# Side-chain swaps in a minibinder against a bacterial 3-hydroxyacyl-CoA dehydrogenase family protein

A leucine on one of the target's helices marks the site examined here, with small hydrophobic residues, glutamates and a short strand nearby. The target is a bacterial protein of the 3-hydroxyacyl-CoA dehydrogenase family, possibly a single domain of it, and the binder has 67 residues. All structures and binding outcomes come from prediction, and none has been measured.

Target sequence: MGIKTVSVIGAGQMGQGIAQVFATAGFNVLLNDQNAAALVHGLVSIEQNLRRSEDKGQLDEPKELILGRIVSDEDINKVRNSDVIIEAIAEDEDLKYALLQQLDHICPPHTIFASNTSSISITRLASKTTRPHQVIGLHFMNPVPKMELVEVISGMHTTERTSETIIQLIKDLGKTAVKSADKP

Starting binder: MKKLSKEEYLRNKFNRQVHKLLAKAAAKGMTEEEAVKIYKKIKEQASYYRKRGDYDGLFDYVDSLVD

Modelled complex:
Amino acid sequence: MGIKTVSVIGAGQMGQGIAQVFATAGFNVLLNDQNAAALVHGLVSIEQNLRRSEDKGQLDEPKELILGRIVSDEDINKVRNSDVIIEAIAEDEDLKYALLQQLDHICPPHTIFASNTSSISITRLASKTTRPHQVIGLHFMNPVPKMELVEVISGMHTTERTSETIIQLIKDLGKTAVKSADKP
Amino acid sequence: MKKLSKEEYLRNKFNRQVHKLLAKAAAKGMTEEEAVKIYKKIKEQASYYRKRGDYDGLFDYVDSLVD
């Protein structure tokens, strides 16, 4: 399992938390949002959360090392080198379709696309790509740093290799994977 | 456990300085608009210094913004 780089699309509350937990676990993280204000706010929020955790003695290393793993960029093309992309933008079906189509064009064949959706069919999202075997649901709970459970949702074409990779990724975060059925 | 490559080390060092700058800006009560301008300027200047391989210049530039 050679996952080293994770990109998070969407710098809202969920995306911030997802970026934080991956960086805390040692992954290189790119936090992407087309809105620079969202990126700045997200980066500040992550630092504040990590500082509070550090003050409580809850970090295994200095917060600066964790923060050093997080880069931000408005340019979506920068995600092309990711092993896994986690989409956490607004819960809007058409926006997610357009994003996945764009990512499919940008990224090499090995990249796994994960969606943080709670309500949209993974099968339908995957159908907008040429890589439906590597599209999967990865639904984190808010607040992401504190919640142990992460739902894994396989679409109709999601392969076992993809789901096993994502389940191991969740374990590397110190979290517990729960398989859930895809939405109709 | 694994040693960072020179490129990873420099990238992580730059990222730490950016986070430190933004944390200081927030602590001093800088407005979101002002923080966004500084963020964008840093991204622009980072491109300039990286194209020239001048990481010392890049770090000096970011440090000048922290004070």
């Amino acid at each position: 399992m050679g996952i080293k780089t994770v990109s998070v699309i969407g710098a809202g509350q969920m995306g911030q938390g997802i970026a934080q937990v991956f960086a805390t676990a040692g992954f290189n993280v790119l936090l992407n949002d087309q809105n620079a204000a969202a990126l700045v706010h997200g980066l500040v929020s992550i630092e504040q959360n990590l500082r509070r955790s550090e003050d409580k003695g809850q970090l295994d290393e200095p917060k600066e090392l964790i923060l050093g793993r997080i880069v931000s960029d408005e340019d979506i093309n920068k995600v092309r080198n990711s092993d896994v992309i986690i989409e956490a933008i607004a819960e809007d079906e058409d926006l997610k379709y357009a994003l996945l189509q764009q990512l499919d064009h940008i990224c090499p064949p090995h990249t796994i696309f994960a969606s943080n959706t709670s309500s949209i069919s993974i099968t339908r999202l995957a159908s907008k790509t040429t890589r439906p075997h590597q599209v999967i649901g990865l639904h984190f709970m808010n607040p992401v740093p504190k919640m142990e459970l992460v739902e894994v949702i396989s679409g109709m074409h999601t392969t076992e290799r993809t789901s096993e990779t994502i389940i191991q990724l969740i374990k590397d975060l110190g979290k517990t994977a729960v398989k859930s059925a895809d939405k109709p | 456990m694994k040693k960072l490559s020179k490129e990873e080390y420099l990238r992580n060092k730059f990222n730490r300085q950016v986070h430190k700058l933004l944390a200081k800006a927030a602590a001093k009560g800088m407005t979101e608009e002002e923080a966004v301008k500084i963020y964008k300027k840093i991204k622009e200047q980072a491109s300039y210094y990286r194209k020239r391989g001048d990481y010392d210049g890049l770090f000096d530039y970011v440090d000048s913004l922290v004070d």

The binder's first helix lies against target Leu43 and the stretch from Glu64 to Val71, while its second covers target Ala36, Ala37 and Val40 and reaches Ser72. Every swap is made in the binder, and each variant is compared with the reference, the best design up to that point.

## Glu8His/Arg16Asn/Leu22Trp

In the starting binder, Glu8 grazes target Asn28, Arg16 rests on target Glu64, and Leu22 meets target Leu43. With these swaps, the binder likely ranks far below the reference. No reliable placement emerges. Tryptophan may be too bulky for position 22, although its effect cannot be separated from the others.

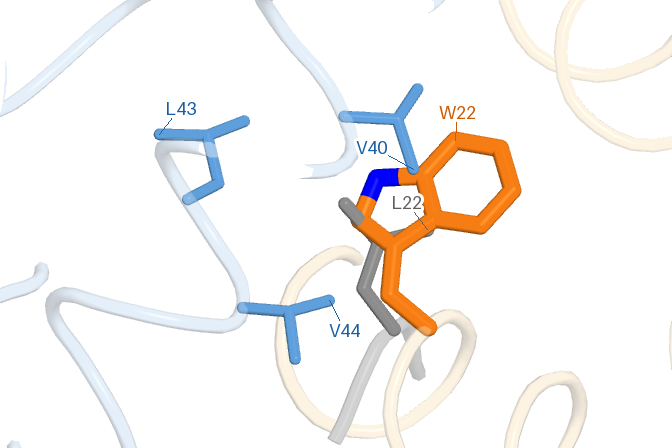
Leu22Trp near target Val40, Leu43 and Val44, with the old side chain in gray, the new in orange and target residues in blue. These views use one predicted model apiece and draw its polar contacts as dashes; some don't hold up in repeat predictions, and the text doesn't count them.

## His19Arg/Tyr39Gln

Binder His19 lies against target Leu43, Leu67 and Ile70 and hydrogen-bonds to the backbone of the latter two. Binder Tyr39 touches target Val40 and hydrogen-bonds to Ser72. According to the prediction, this variant binds far worse than the reference. The binder sits differently, and neither new residue holds a contact. A charged arginine plausibly suits the hydrophobic surroundings of position 19 poorly.

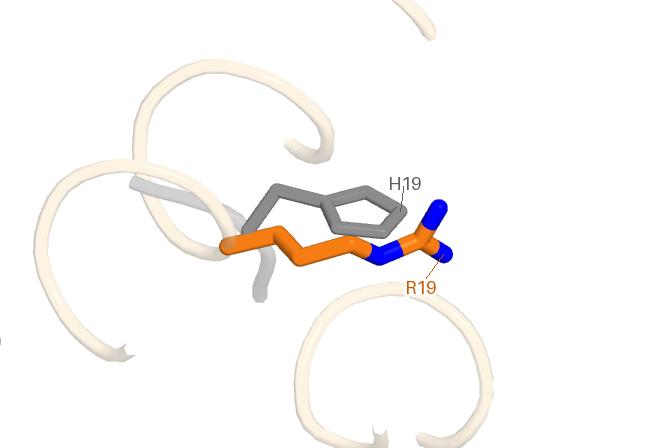
His19Arg, with the old binder laid onto the new pose and no target residue near enough to draw.

## Arg11Leu/Val36Phe

Binder Arg11 hydrogen-bonds to target Asn28, and binder Val36 sits against target Ala36, Ala37 and Val40. The computed result is much weaker binding, without a dependable pose. Leucine cannot supply that hydrogen bond, and phenylalanine may be too large for the close approach of the helices.

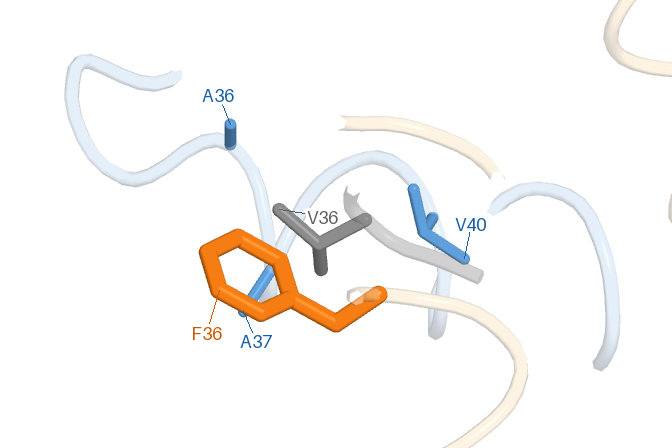
Val36Phe beside target Ala36, Ala37 and Val40.

## Arg16Ala/Val36Ala

These swaps shorten the binder side chains facing target Glu64 and the Ala36, Ala37 and Val40 patch. Predicted affinity moves upward, and both alanines are carried forward in the new reference.

Binder Ala16 still touches target Glu64, while binder Ala36 keeps only target Ala36. Elsewhere, binder Ala26 gains target Val44, and binder Glu32 gains Val40 and a hydrogen bond to His41. Smaller side chains may let the helices settle differently. The gain comes despite the loss of binder Arg11's hydrogen bond, Tyr39's contact with target Val40 and Lys43's salt bridge to target Asp73.

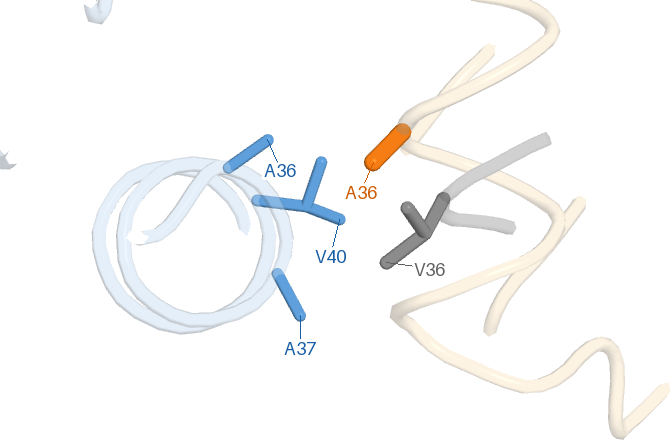
Val36Ala beside target Ala36, Ala37 and Val40.

## Glu32Leu/Ala36Tyr

Binder Glu32 lies along target Ala37, Val40 and His41, hydrogen-bonding to the last, and binder Ala36 faces target Ala36. With this pair included, the binder is expected to underperform the reference by a wide margin. Its position becomes uncertain. A second aromatic residue at position 36 strengthens the suspicion of crowding, though Glu32's hydrogen bond is also removed.

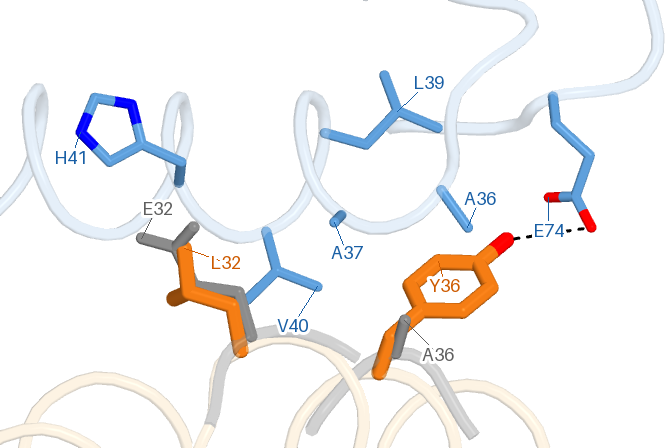
Ala36Tyr and Glu32Leu near target Ala36, Ala37, Leu39, Val40, His41 and Glu74.

## Glu32Asp/Ala36Lys

The same binder positions, facing the target helix from Ala36 to His41, now receive a shorter acid and a long base. The variant likely ranks far below the reference. Binder Asp32 retains target Ala37 and the His41 hydrogen bond but loses Val40, and Lys36 lies on target Ala36 and Ala37. Placing a charge against these nonpolar residues may cost more than the new contacts of binder Leu22 and Tyr39 repay.

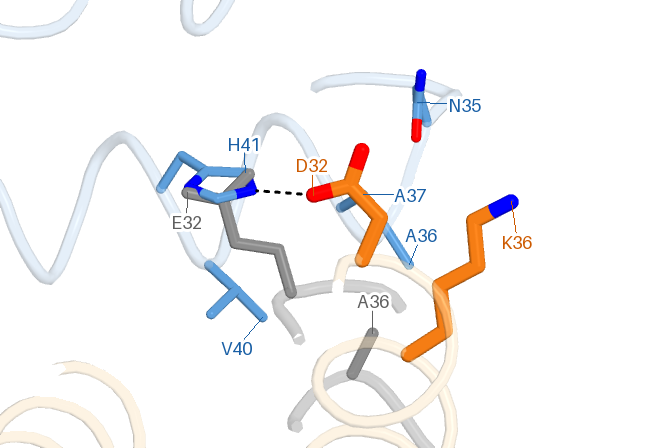
Glu32Asp and Ala36Lys near target Asn35, Ala36, Ala37, Val40 and His41.

## Arg11Thr/Ala35Leu/Lys40Arg

Binder Arg11 and Ala35 only brush target Asn28 and Val40, respectively, and binder Lys40 has no lasting partner. According to the prediction, this variant binds worse than the reference. Thr11 makes no contact, Leu35 presses on target Val40, and Arg40 forms a salt bridge with target Glu74. However, binder Leu22 loses target Leu43 and binder Glu32 loses Val40, suggesting that the additions disturb existing packing.

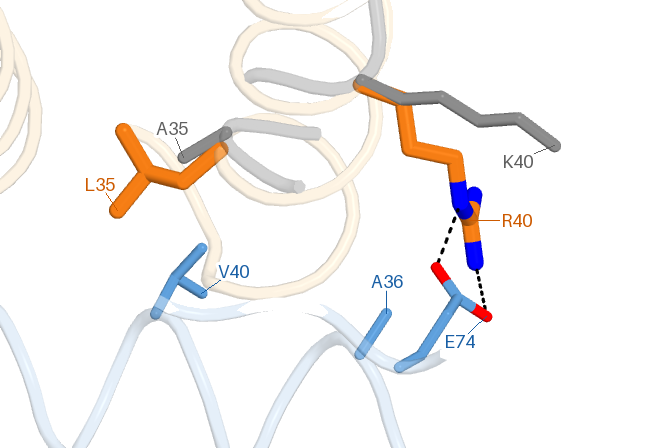
Ala35Leu and Lys40Arg near target Ala36, Val40 and Glu74.

## Asn15Leu/His19Asn/Glu33Asp

Binder Asn15 hydrogen-bonds to the backbone of target Gly68 and touches Val71. Binder His19 occupies the target's Leu43, Leu67 and Ile70 patch, and Glu33 touches target Ala37. Computed binding is much weaker, and no trustworthy pose is found. Leucine cannot make Asn15's hydrogen bond, and asparagine covers less surface than histidine, so either loss could contribute.

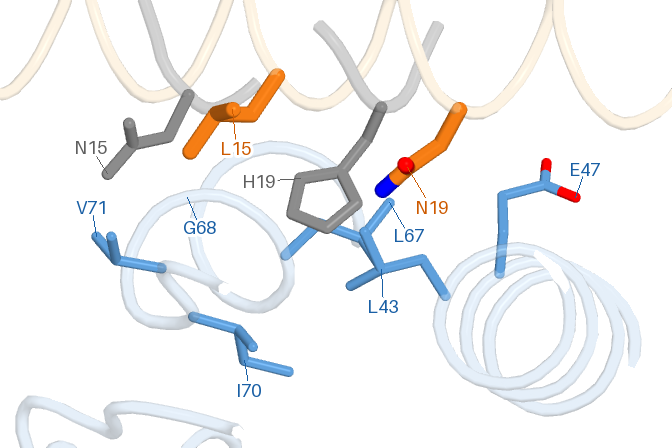
His19Asn and Asn15Leu near target Leu43, Glu47, Leu67, Gly68, Ile70 and Val71.

## Asn15Ala/Ala36Ile

Here the binder residue bonded to target Gly68 shrinks, while the one facing target Ala36 grows. Predicted affinity moves downward. Ala15 still touches target Gly68 but loses the hydrogen bond and Val71, and Ile36 reaches target Ala36 and Ala37. Binder His19 and Glu32 also shift contacts, and binder Lys20 gains a salt bridge to target Glu64. The missing bond to Gly68 is a plausible cause, as is the extra bulk at position 36.

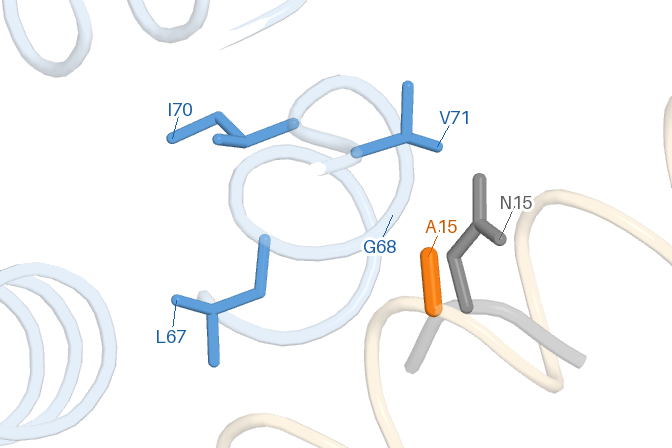
Asn15Ala near target Leu67, Gly68, Ile70 and Val71.

## Tyr39Ile/Lys43His

Binder Tyr39 touches target Leu43, and both it and binder Lys43 hydrogen-bond to target Ser72. With these swaps, the binder is expected to track the reference closely, and they are not retained. Ile39 has no stable contact, and His43 only skims Ser72. These bonds therefore seem dispensable, which points tentatively to His19Arg as the greater liability in the earlier His19Arg/Tyr39Gln pair.

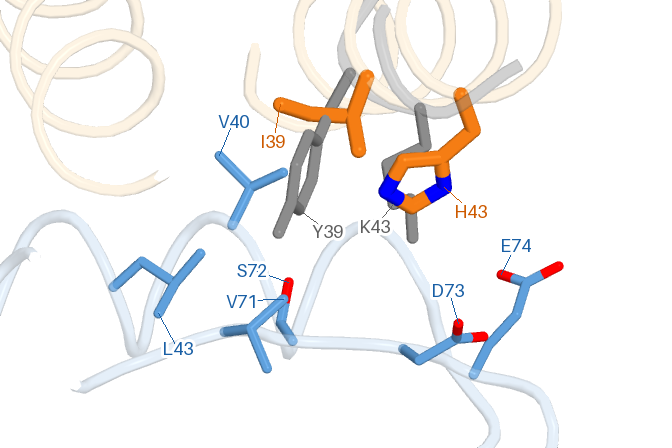
Tyr39Ile and Lys43His near target Val40, Leu43, Val71, Ser72, Asp73 and Glu74.

## Asn12Tyr/Ala16Glu

Binder Asn12 rests on target Gly68, and binder Ala16 on target Glu64. This variant likely ranks far below the reference. It has no reliable pose to inspect, but Glu16 could be repelled by target Glu64, and a tyrosine ring might fit poorly against the backbone at Gly68.

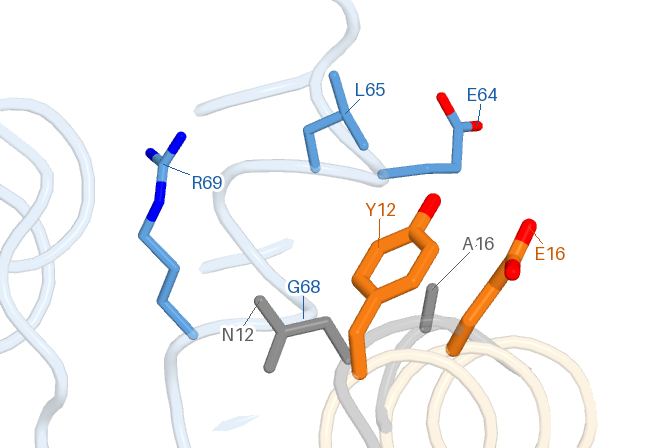
Asn12Tyr and Ala16Glu near target Glu64, Leu65, Gly68 and Arg69.

## Asn12Arg/His19Phe/Ala36Val

Binder Asn12 touches target Gly68, His19 contributes packing and backbone hydrogen bonds around target Leu67 and Ile70, and binder Ala36 meets target Ala36. According to the prediction, this variant binds better than the reference, which it replaces.

Phe19 gives up the hydrogen bonds but spreads across target Leu43, Ile46, Glu47, Leu67 and Ile70, suggesting that this patch rewards a nonpolar ring. Arg12 keeps Gly68 and hydrogen-bonds to target Asn28, despite the like charge of target Arg69 nearby. The restored Val36 again covers target Ala36, Ala37 and Val40. No swap can be credited individually.

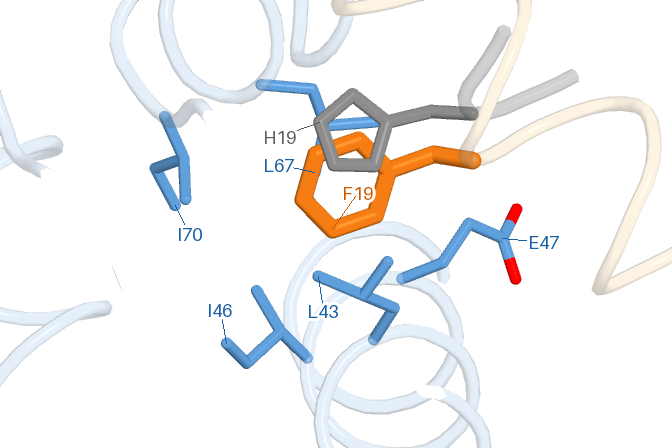
His19Phe among target Leu43, Ile46, Glu47, Leu67 and Ile70.

## Arg12Met/Asn15Ser/Leu22Ile

Binder Arg12 and Asn15 hydrogen-bond to target Asn28 and Gly68, respectively, and binder Leu22 lies on target Val40 and Leu43. Computed binding is weaker than that of the reference. Met12 and Ser15 both touch Gly68 without those bonds, and Ile22 makes only glancing contacts. Lost polar anchoring and looser packing could each explain the decline.

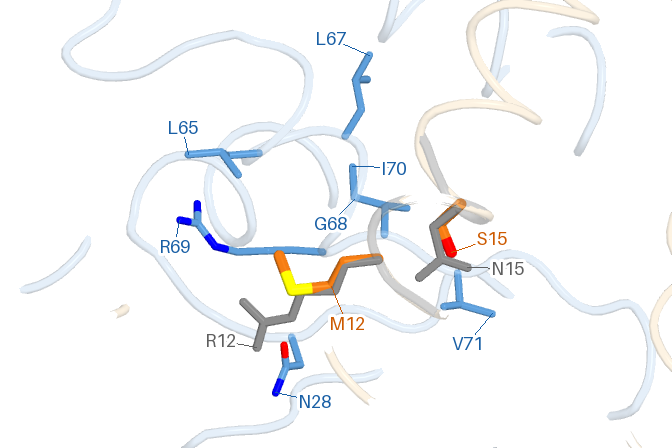
Asn15Ser and Arg12Met near target Asn28, Leu65, Leu67, Gly68, Arg69, Ile70 and Val71.

## Lys20Leu/Leu21Thr

Neither binder Lys20 nor Leu21 holds a persistent contact with the target. Under these swaps, predicted affinity rises, and the variant becomes the reference. Leu20 lightly brushes target Glu47, Lys63, Glu64 and Leu67, while Thr21 remains out of contact. Such faint contacts do not clearly explain the gain.

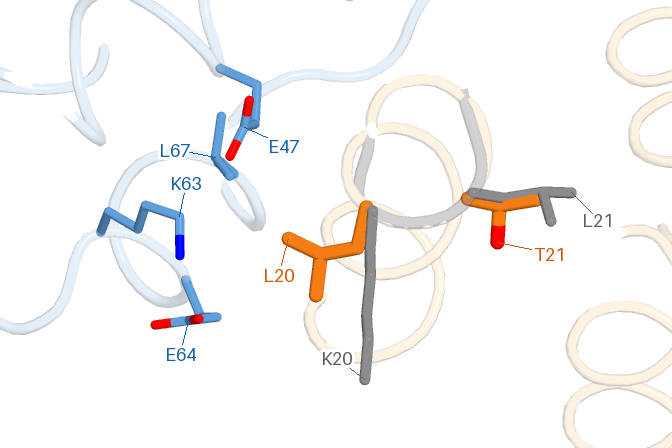
Lys20Leu and Leu21Thr with target Glu47, Lys63, Glu64 and Leu67.

## Ser5Thr/Asp54Asn

Binder Ser5 and Asp54 sit in loops and do not engage the target. With these swaps, the binder is expected to match the reference, which stays in place. Neither new residue makes a contact, consistent with conservative changes away from the interface.

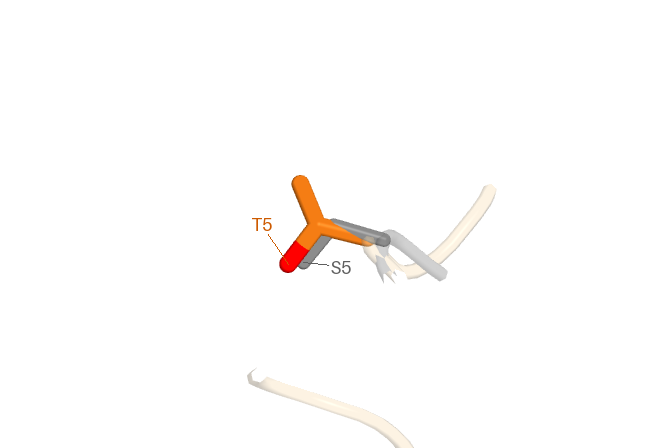
Ser5Thr, with no target residue near enough to draw.

## The final design and the preferences of the site

The best design is the Lys20Leu/Leu21Thr variant, which differs from the start by Asn12Arg/Arg16Ala/His19Phe/Lys20Leu/Leu21Thr. It is predicted to bind far better than the start, and its interface is modelled with confidence.

Final binder: MKKLSKEEYLRRKFNAQVFLTLAKAAAKGMTEEEAVKIYKKIKEQASYYRKRGDYDGLFDYVDSLVD

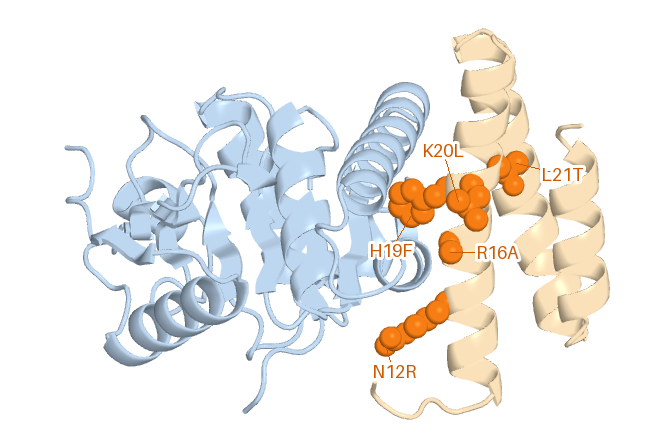
The final complex, with the target in pale blue, the binder in pale orange and side chains that differ from the start as orange spheres.

Because the swaps come in groups, the preferences at individual positions are inferences. The predictions favor a hydrophobic center, with phenylalanine at binder position 19 against target Leu43, Ile46, Leu67 and Ile70, and leucine at 22 against Val40 and Leu43. Beside it they favor Asn15 bonded to the target's Gly68 backbone, Arg12 reaching target Asn28, and a small, uncharged residue at 16. Binder position 36 suits alanine or valine, and Leu20 with Thr21 is favored for reasons that remain unclear. The bonds from binder Tyr39 and Lys43 to target Ser72 appear optional.

The predictions argue against residues larger than valine at binder position 36, arginine or asparagine at 19, an acid at 16 facing target Glu64, and replacing Asn15 or Leu22. Added salt bridges at the rim do not rescue the variants in which they appear.